Sequence changes in a nanobody against a RelE/StbE family toxin

A protein surface that mixes oily and charged side chains asks two things of a binder: to cover the nonpolar atoms closely, and to leave the polar ones either paired or in contact with water. The surface here belongs to a bacterial mRNA interferase of the RelE/StbE family, the toxin of a type II toxin-antitoxin system.

Target sequence: MREVIITSSFKKDYKRLKRSARYNMDELQKVVEQLSISILPLAQKYRDHSLTGNLNYCRECHIRPDWLFIYRLDENDLVLVRTGSHSDLSNLQNG

Starting nanobody (VHH): EVQLVESGGGVVQPGGSLRLSCVASRILSPFSPMAWYRQTPGNQRDWLATITYLGLTAYADSVKGRFTVSRDNAKNTVYLQMNSLRPEDTALYYCRDTLYDYWGQGTLVTVSS

Folding the sequences together gives this model.
């Protein structure tokens, strides 16, 4: 089981999405738990893939078509980096 | 800060059962798996079981099939059901919030005839 590390940016993202009430946060939690106990690969619907550039060593998956989750995964750790819509995270994807 | 309080320990005969509880003083983070450990004189804490917020579990080989971890998120409580207890299960049992590395004080389980 991997250690979960939560970034300050992810905490802010999480709180913002939870307050909006438009997001079922259990859907994100399900993916986080699968990654923490090494249930891989993620289902195809999540369109999980590697990122490049400023987000080298990160992966991105789609909780929903317009709900992204950015994380870093290694042998011992799962780092929760960012989550939100494409609009919320647009600068990260262009960087 | 979260405070964790274990209870349910006691003295039981070999083959017996006990159910341990771990109550948290505040709502636990959904990102923090909760775990059970035990410690004997000799100072190593041995991992036993882990449970995630949504109920996924993992067990050490030494207790698999005999111990069951569960949780009640509404009560901020994690449980360890221990069946078919053996003398080597005698230990101080701890629960742990693995994200923030909080530990309880422990509850003593003694298995003897």
């Amino acid at each position: 089981m991997r250690e979960v590390i939560i970034t300050s940016s992810f905490k802010k993202d999480y709180k913002r999405l939870k307050r909006s009430a438009r997001y079922n946060m259990d859907e994100l939690q399900k993916v986080v738990e699968q990654l923490s106990i090494s249930i891989l690969p993620l289902a195809q619907k999540y369109r999980d893939h590697s990122l490049t550039g400023n987000l080298n060593y990160c992966r991105e998956c789609h909780i929903r078509p317009d709900w992204l989750f950015i994380y870093r995964l290694d042998e011992n750790d799962l780092v929760l980096v960012r989550t939100g819509s494409h609009s919320d995270l647009s600068n990260l994807q262009n960087g | 800060e979260v405070q964790l309080v274990e209870s349910g320990g006691g003295v039981v005969q070999p083959g017996g059962s006990l159910r341990l509880s771990c109550v948290a003083s505040r709502i636990l983070s959904p990102f923090s798996p909760m775990a059970w450990y035990r410690q004997t004189p000799g100072n190593q804490r041995d991992w036993l079981a882990t449970i995630t917020y949504l109920g996924l579990t993992a067990y050490a080989d030494s207790v698999k099939g005999r111990f069951t971890v569960s949780r009640d998120n509404a009560k901020n409580t994690v449980y360890l059901q221990m069946n078919s207890l053996r003398p080597e299960d005698t230990a101080l049992y701890y629960c742990r919030d693995t994200l923030y590395d909080y530990w309880g004080q422990g509850t003593l389980v003694t298995v003897s005839s």

All structures and outcomes below are inferred from computational prediction, with nothing measured. Numbering runs sequentially along each chain and follows no antibody scheme. Each step changes the binder and is compared with the baseline, the best design so far.

Step 1 changes T to S at position 98, in CDR3. The starting nanobody has no reliable placement on the target, so T98 has no contacts to assign. The change is predicted to weaken binding and is dropped. Serine keeps the hydroxyl and gives up a methyl group, but the placement remains uncertain and offers no explanation.

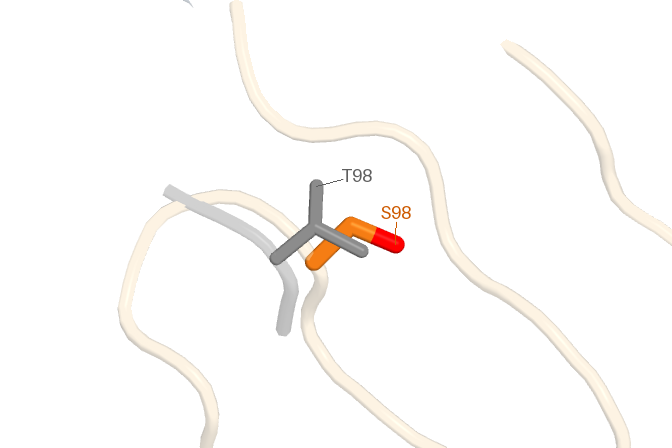
T to S at binder position 98, with the old side chain gray and the new one orange; target residues, blue in close-ups, are too distant to be drawn here. In every panel, a dashed line is a polar contact in that particular model; the text follows the consensus of the predictions, so the two can differ.

Step 2 changes P to V at position 30, in CDR1, where the proline's partners are unknown. Predicted binding is essentially unchanged, and the baseline stays. Valine frees the backbone from the proline ring, yet the nanobody still has no definite position.

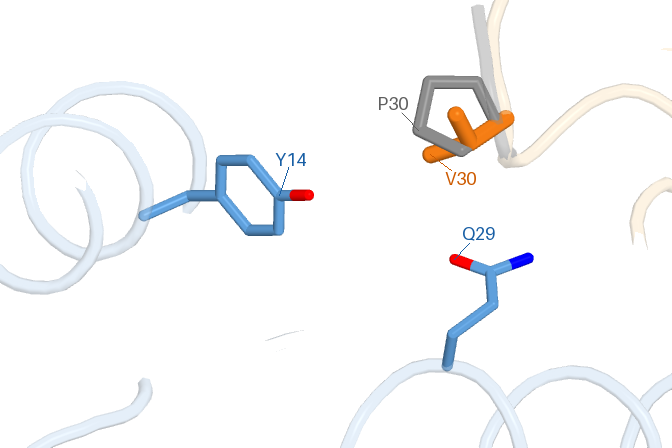
P to V at binder position 30, with target Y14 and Q29.

Step 3 pairs F to Y at position 31, in CDR1, with T to N at position 52, in CDR2. Neither original residue has dependable contacts. Together the changes are expected to hurt, and both are discarded. Each makes its side chain more polar, but the complex is too uncertain to show whether that matters.

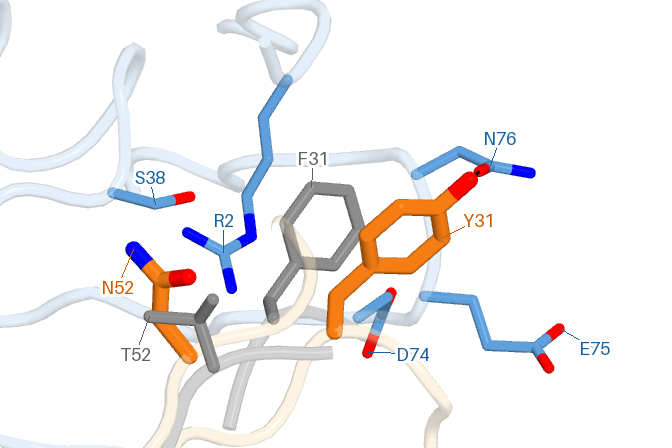
F to Y at position 31 and T to N at position 52, with the old binder laid onto the new pose and target R2, S38, D74, E75 and N76 drawn.

Step 4 changes L to I at position 99, in CDR3, again with no known partners. Predicted binding is reduced, so leucine stays. Isoleucine is the same size but branches closer to the backbone, and no trustworthy contacts link that difference to the result.

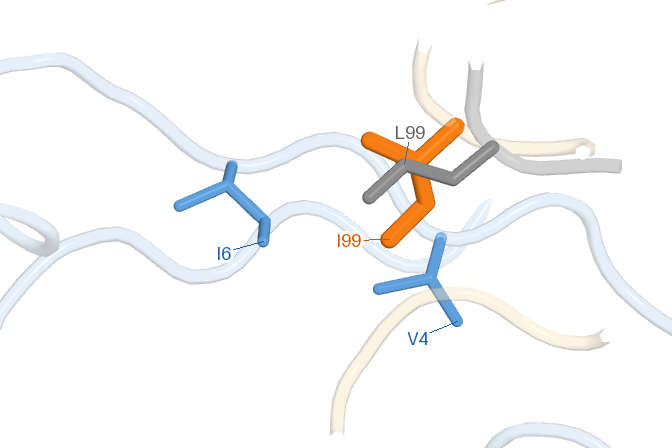
L to I at binder position 99, with target V4 and I6.

Step 5 combines Y to H at position 53, in CDR2, with L to Y at position 99. What the old residues touch is unresolved. The pair is predicted to diminish binding and is set aside. The binding geometry stays in doubt, and neither new ring can be blamed individually.

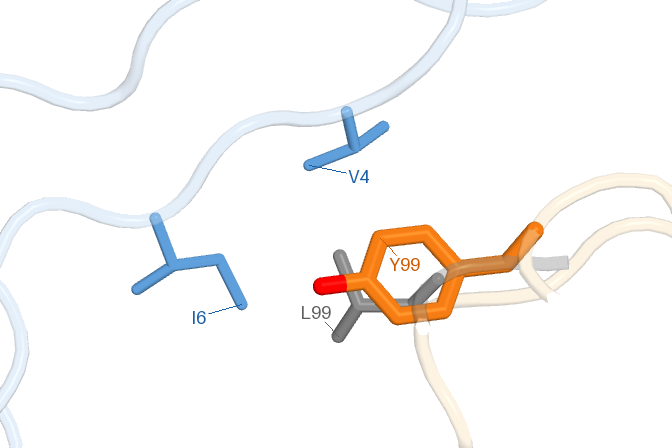
L to Y at binder position 99, with target V4 and I6.

Step 6 changes L to N at position 54, in CDR2, and L to W at position 99, replacing two leucines with no established contacts. The modelled interface deteriorates, and both leucines remain. One side chain becomes polar and the other much larger, but no credible docking shows what either does.

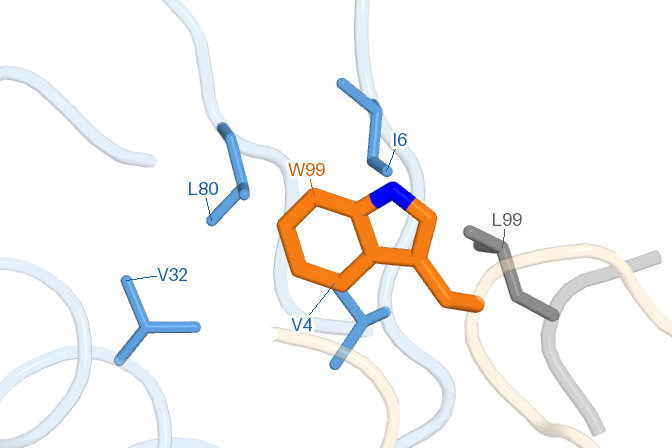
L to W at binder position 99, with target V4, I6, V32 and L80.

Step 7 changes Y to K at position 53 and L to V at position 54, neighbours whose partners are undetermined. This is predicted to weaken binding, and the baseline holds. CDR2 gains a positive charge and loses nonpolar surface, though without a settled complex the cause is unknown.

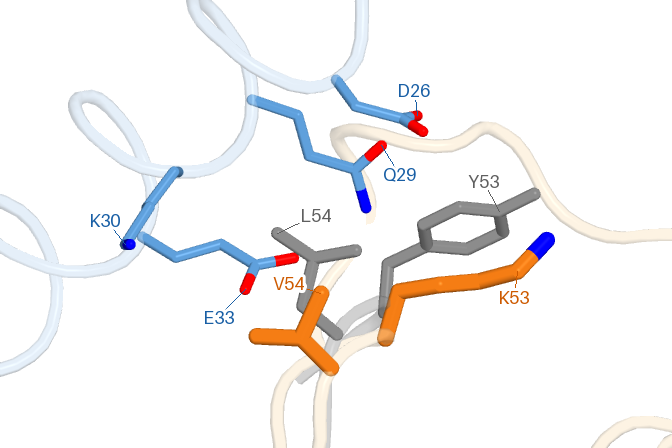
Y to K at binder position 53 and L to V at position 54, with target D26, Q29, K30 and E33.

Step 8 changes P to L at position 33, in CDR1, where the proline has no assignable contacts. Predicted binding is greatly improved, and this design becomes the baseline. The nanobody now takes a defined position, with its L33 resting against target M1 and S36. Leucine reaches farther than proline and restores a backbone NH, so it may supply a missing hydrophobic contact, let the loop adopt a better shape, or both.

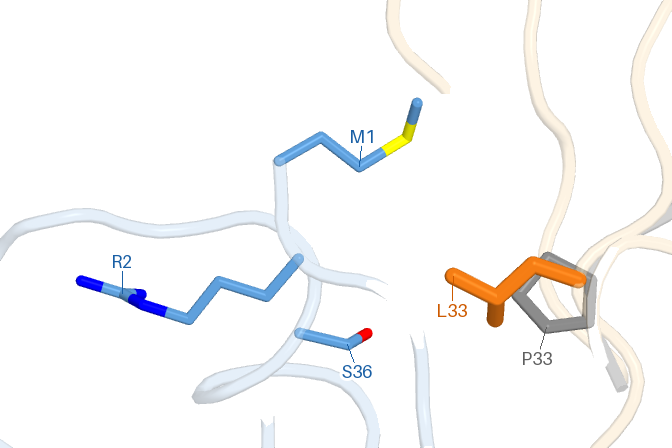
P to L at binder position 33, with target M1, R2 and S36.

Step 9 changes Y to K at position 53 and L to Q at position 56, both in CDR2. In the baseline, Y53 makes a backbone hydrogen bond to target E33, and L56 lies against target E33 and I37. The pair is expected to hurt and is not kept. K53 preserves the hydrogen bond, while Q56 touches only target I37. Leucine may cover the aliphatic stem of the glutamate better than a polar amide does, although the lysine could also contribute.

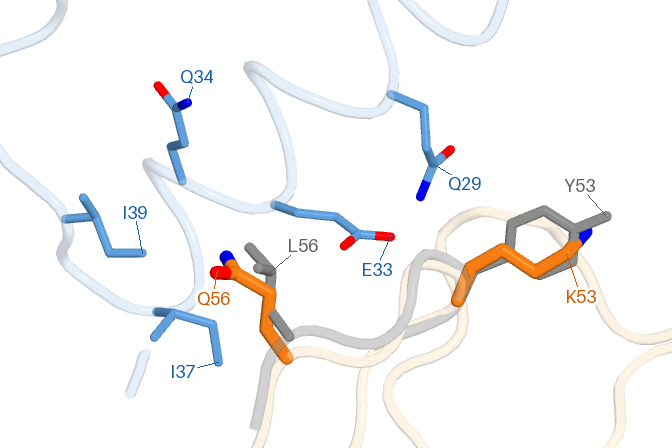
Y to K at binder position 53 and L to Q at position 56, with target Q29, E33, Q34, I37 and I39.

Step 10 changes Y to M at position 53 and L to H at position 56, starting from the same contacts with target E33 and I37. Predicted binding is reduced, leaving the baseline in place. M53 keeps the backbone bond, and H56 meets target I37 but no longer E33. A new contact between binder P30 and target Q29 evidently does not compensate. Lost packing at position 56 is again a plausible cause, though the two changes cannot be separated.

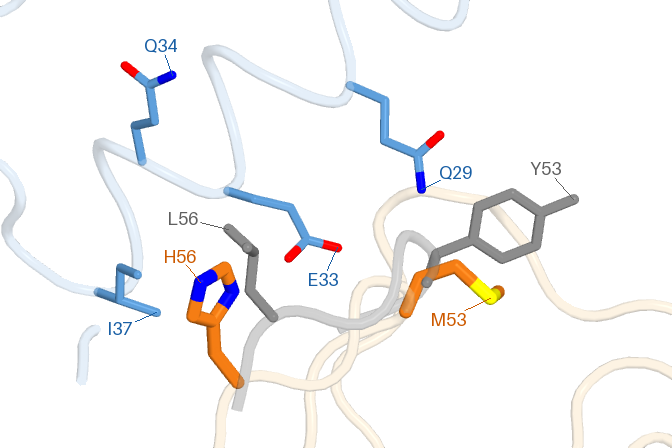
Y to M at binder position 53 and L to H at position 56, with target Q29, E33, Q34 and I37.

Step 11 combines P to V at position 30 with T to S at position 98. Binder P30 has a backbone hydrogen bond to target Q29, and T98 only grazes target E3. The modelled interface improves, and both changes are carried forward. V30 keeps the bond and adds packing against Q29, S98 still just brushes E3, and binder L33 now reaches target V4. The extra packing may explain the gain, but neither change can claim it alone. Neither helped singly in the starting nanobody, which suggests that their value depends on each other or on the placement that came with L33.

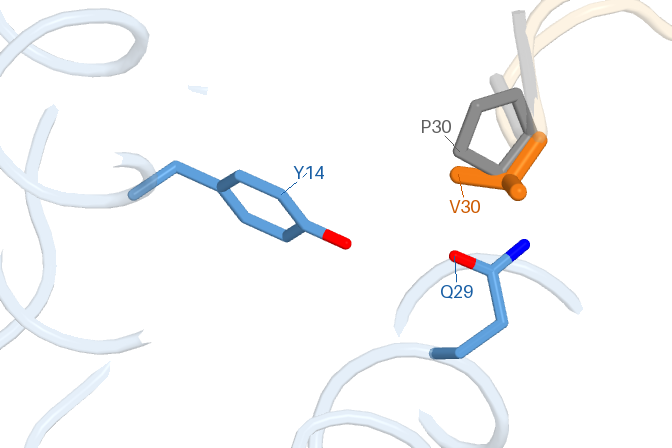
P to V at binder position 30, with target Y14 and Q29.

Step 12 changes L to P at position 54 and L to T at position 56. L54 sits against target Q29, K30 and E33 and makes a backbone hydrogen bond to E33, while L56 covers target E33, Q34 and I37. The pair is predicted to weaken binding severely and is rejected. The nanobody can no longer be placed reliably. Proline has no backbone NH to donate to a glutamate, and both replacements have less reach than leucine, so CDR2 probably loses its hold on this target helix.

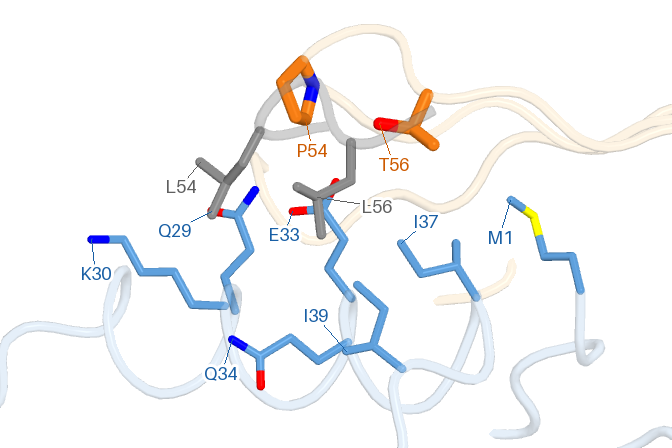
L to P at binder position 54 and L to T at position 56, with target residues including Q29, K30, E33, Q34 and I37.

Step 13 changes L to I at position 99 and D to R at position 101, both in CDR3. L99 lies against target V4 and I6, and D101 has no consistent partner on the target. The changes are predicted to boost binding, and both enter the baseline. I99 keeps the same partners, while R101 lies along target E3 and forms a salt bridge with it. Binder L33 picks up contacts with target I37 and M1, the latter seen earlier in step 8, and binder A35 also meets M1. Replacing a negative charge with a positive one beside a glutamate is the likeliest reason, though a contribution from isoleucine cannot be excluded.

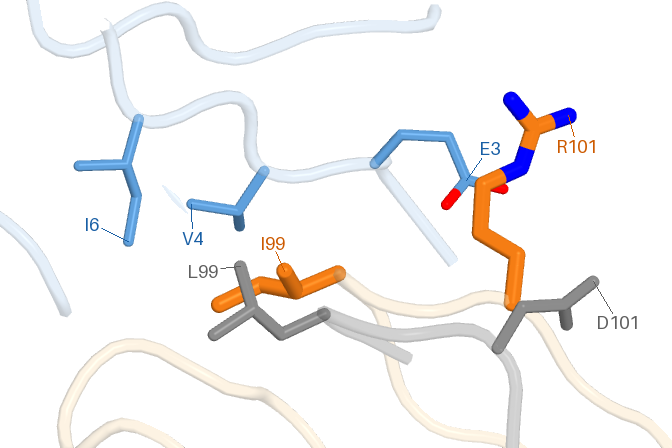
L to I at binder position 99 and D to R at position 101, with target E3, V4 and I6.

Step 14 changes L to N at position 33 and G to Y at position 55, in CDR2. Binder L33 contacts target M1, V4, S36 and I37, whereas G55 scarcely reaches target E33. Predicted binding is about the same, and the baseline is retained. N33 trades the packing for a hydrogen bond to target S36, and Y55 remains marginal despite its size. The new bond may offset the lost packing, which would mean that position 33 need not be hydrophobic in this setting.

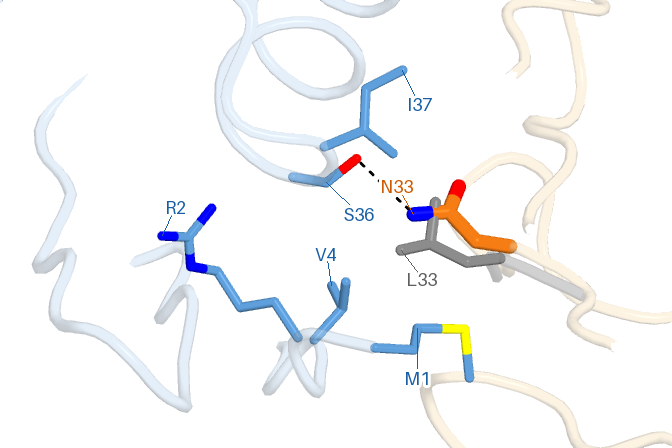
L to N at binder position 33, with target M1, R2, V4, S36 and I37.

Step 15 changes D to E at position 97 and R to K at position 101, both in CDR3. D97 lightly brushes target M1 and E3, and R101 holds the salt bridge to E3. The modelled interface is neither better nor worse, so neither change is adopted. E97 grazes only M1, and K101 lies against E3 without the bridge. Both charges are conserved, so a positive charge near target E3 may matter more than the exact pairing geometry.

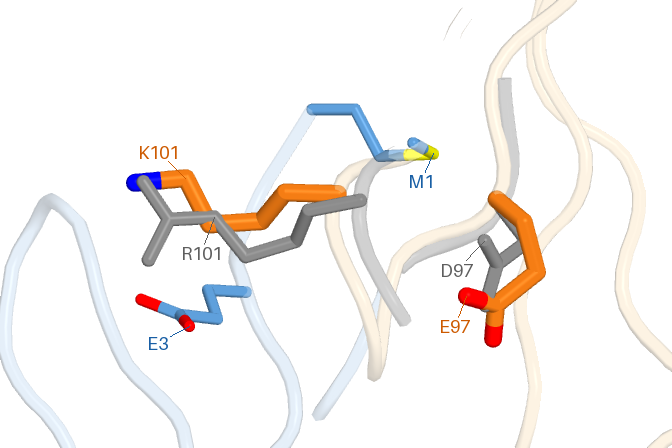
D to E at binder position 97 and R to K at position 101, with target M1 and E3.

Step 16 changes Y to H at position 53, where the tyrosine's contact is its backbone hydrogen bond to target E33. Predicted binding is effectively unchanged, and tyrosine stays. H53 makes the same bond, as lysine and methionine did. The position seems to work mainly through its backbone, which points toward position 56 as the source of the losses in steps 9 and 10 without proving it.

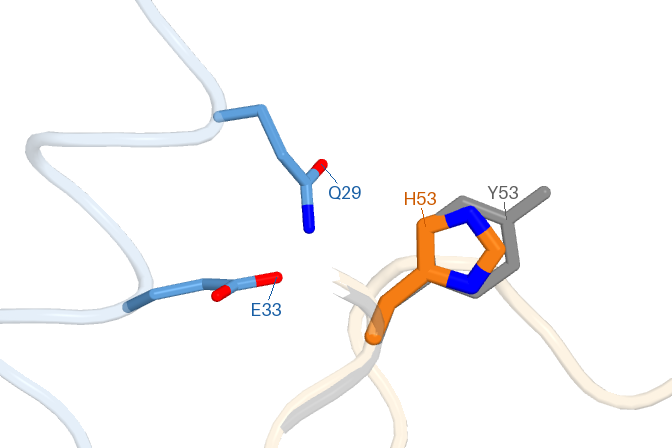
Y to H at binder position 53, with target Q29 and E33.

Step 17 changes L to H at position 56 and S to H at position 98. L56 rests on target E33 and I37. In the current baseline, S98 sits against target M1 and V4 and shares a backbone-to-backbone hydrogen bond with V4. Predicted binding is sharply reduced, and the pair is dropped. H56 still meets I37 but exchanges packing on E33 for a hydrogen bond. H98 keeps the bond to V4, contacts M1 and E3, and adds hydrogen bonds to target E3 and the backbone of target R2. Meanwhile binder L33 loses target M1 and I37, and binder A35 loses M1. The histidines may push the surfaces out of register, giving up hydrophobic packing that the new hydrogen bonds cannot repay.

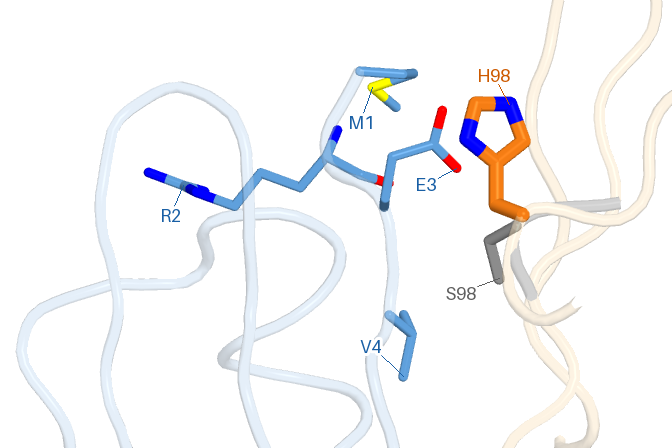
S to H at binder position 98, with target M1, R2, E3 and V4.

Step 18 changes T to F at position 50, in CDR2, where threonine touches target M1. The modelled interface deteriorates markedly, and threonine is kept. F50 contacts target I37 instead. Binder L33 loses target V4, binder T52 loses its packing on target I37, and binder L56 loses target E33. The ring is probably too large for the space and displaces its neighbours, so added hydrophobic bulk ends up costing packing.

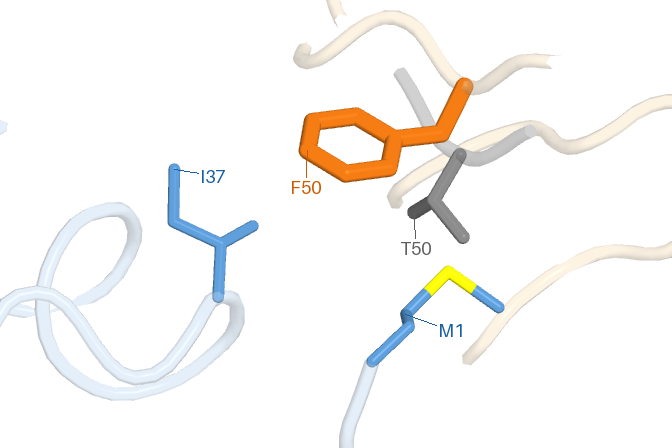
T to F at binder position 50, with target M1 and I37.

Step 19 changes S to G at position 29, in CDR1, and L to Y at position 54. Binder S29 only skims target I6, while L54 lies against target Q29, K30 and E33. The combination is predicted to diminish binding and is not carried forward. G29 has no persistent contact. Y54 keeps Q29, E33 and the backbone bond to E33 but loses K30, and binder L33 loses target I37. A flat ring may fit the helix less well than leucine, or glycine may loosen CDR1.

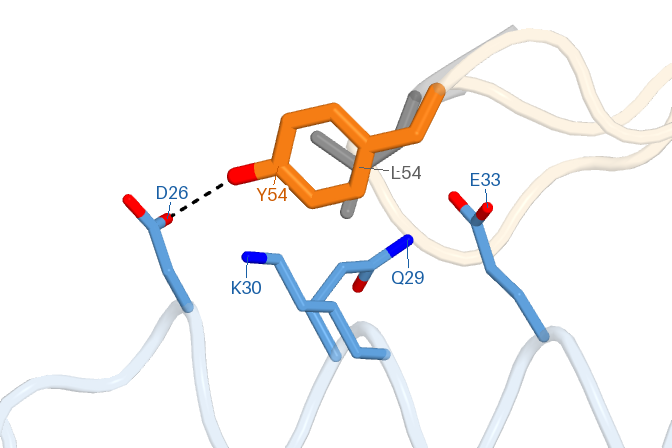
L to Y at binder position 54, with target D26, Q29, K30 and E33.

The best design comes from step 13 and is predicted to bind far better than the starting nanobody, with a confidently modelled interface. It carries P to V at position 30, P to L at position 33, T to S at position 98, L to I at position 99 and D to R at position 101.

Final sequence: EVQLVESGGGVVQPGGSLRLSCVASRILSVFSLMAWYRQTPGNQRDWLATITYLGLTAYADSVKGRFTVSRDNAKNTVYLQMNSLRPEDTALYYCRDSIYRYWGQGTLVTVSS

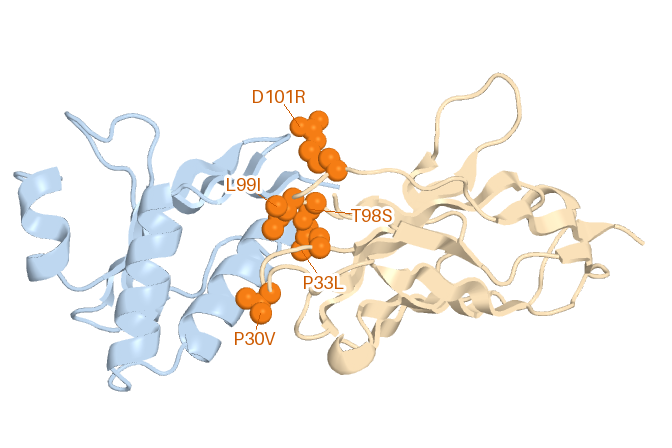
The whole final complex, with the target pale blue, the binder pale orange and the side chains that differ from the start shown as orange spheres.

The predictions favor a binder that fits closely around the target's N-terminus while holding both the first strand and the helix from Q29 to I37. Binder position 33 has the clearest single benefit, with leucine in place of proline spanning target M1, V4, S36 and I37, although asparagine is tolerated in one paired change. Binder A35, T50, R96 and S98 also surround target M1, and framework Y37 hydrogen bonds to its backbone. Small side chains appear best at positions 50 and 98.

Along the strand, the favored design pairs the backbone of binder S98 with target V4, sets an aliphatic residue at position 99 against target V4 and I6, and meets target E3 with positive charge from R96 and arginine or lysine at position 101. Binder F31 lies among target I6, F10, Y14, Q29, V32 and L80, a setting suited to a nonpolar ring, though it is never changed alone. Along the helix, binder V30 covers target Q29, the leucines at positions 54 and 56 supply packing, and T52 and the backbone at positions 53 and 54 hydrogen bond to target E33.

The predictions argue against proline at binder position 33 and a bulky ring at position 50. From paired changes, and so with less certainty, they also disfavor proline or tyrosine at position 54, polar replacements at position 56 and histidine at position 98, even where these bring new hydrogen bonds.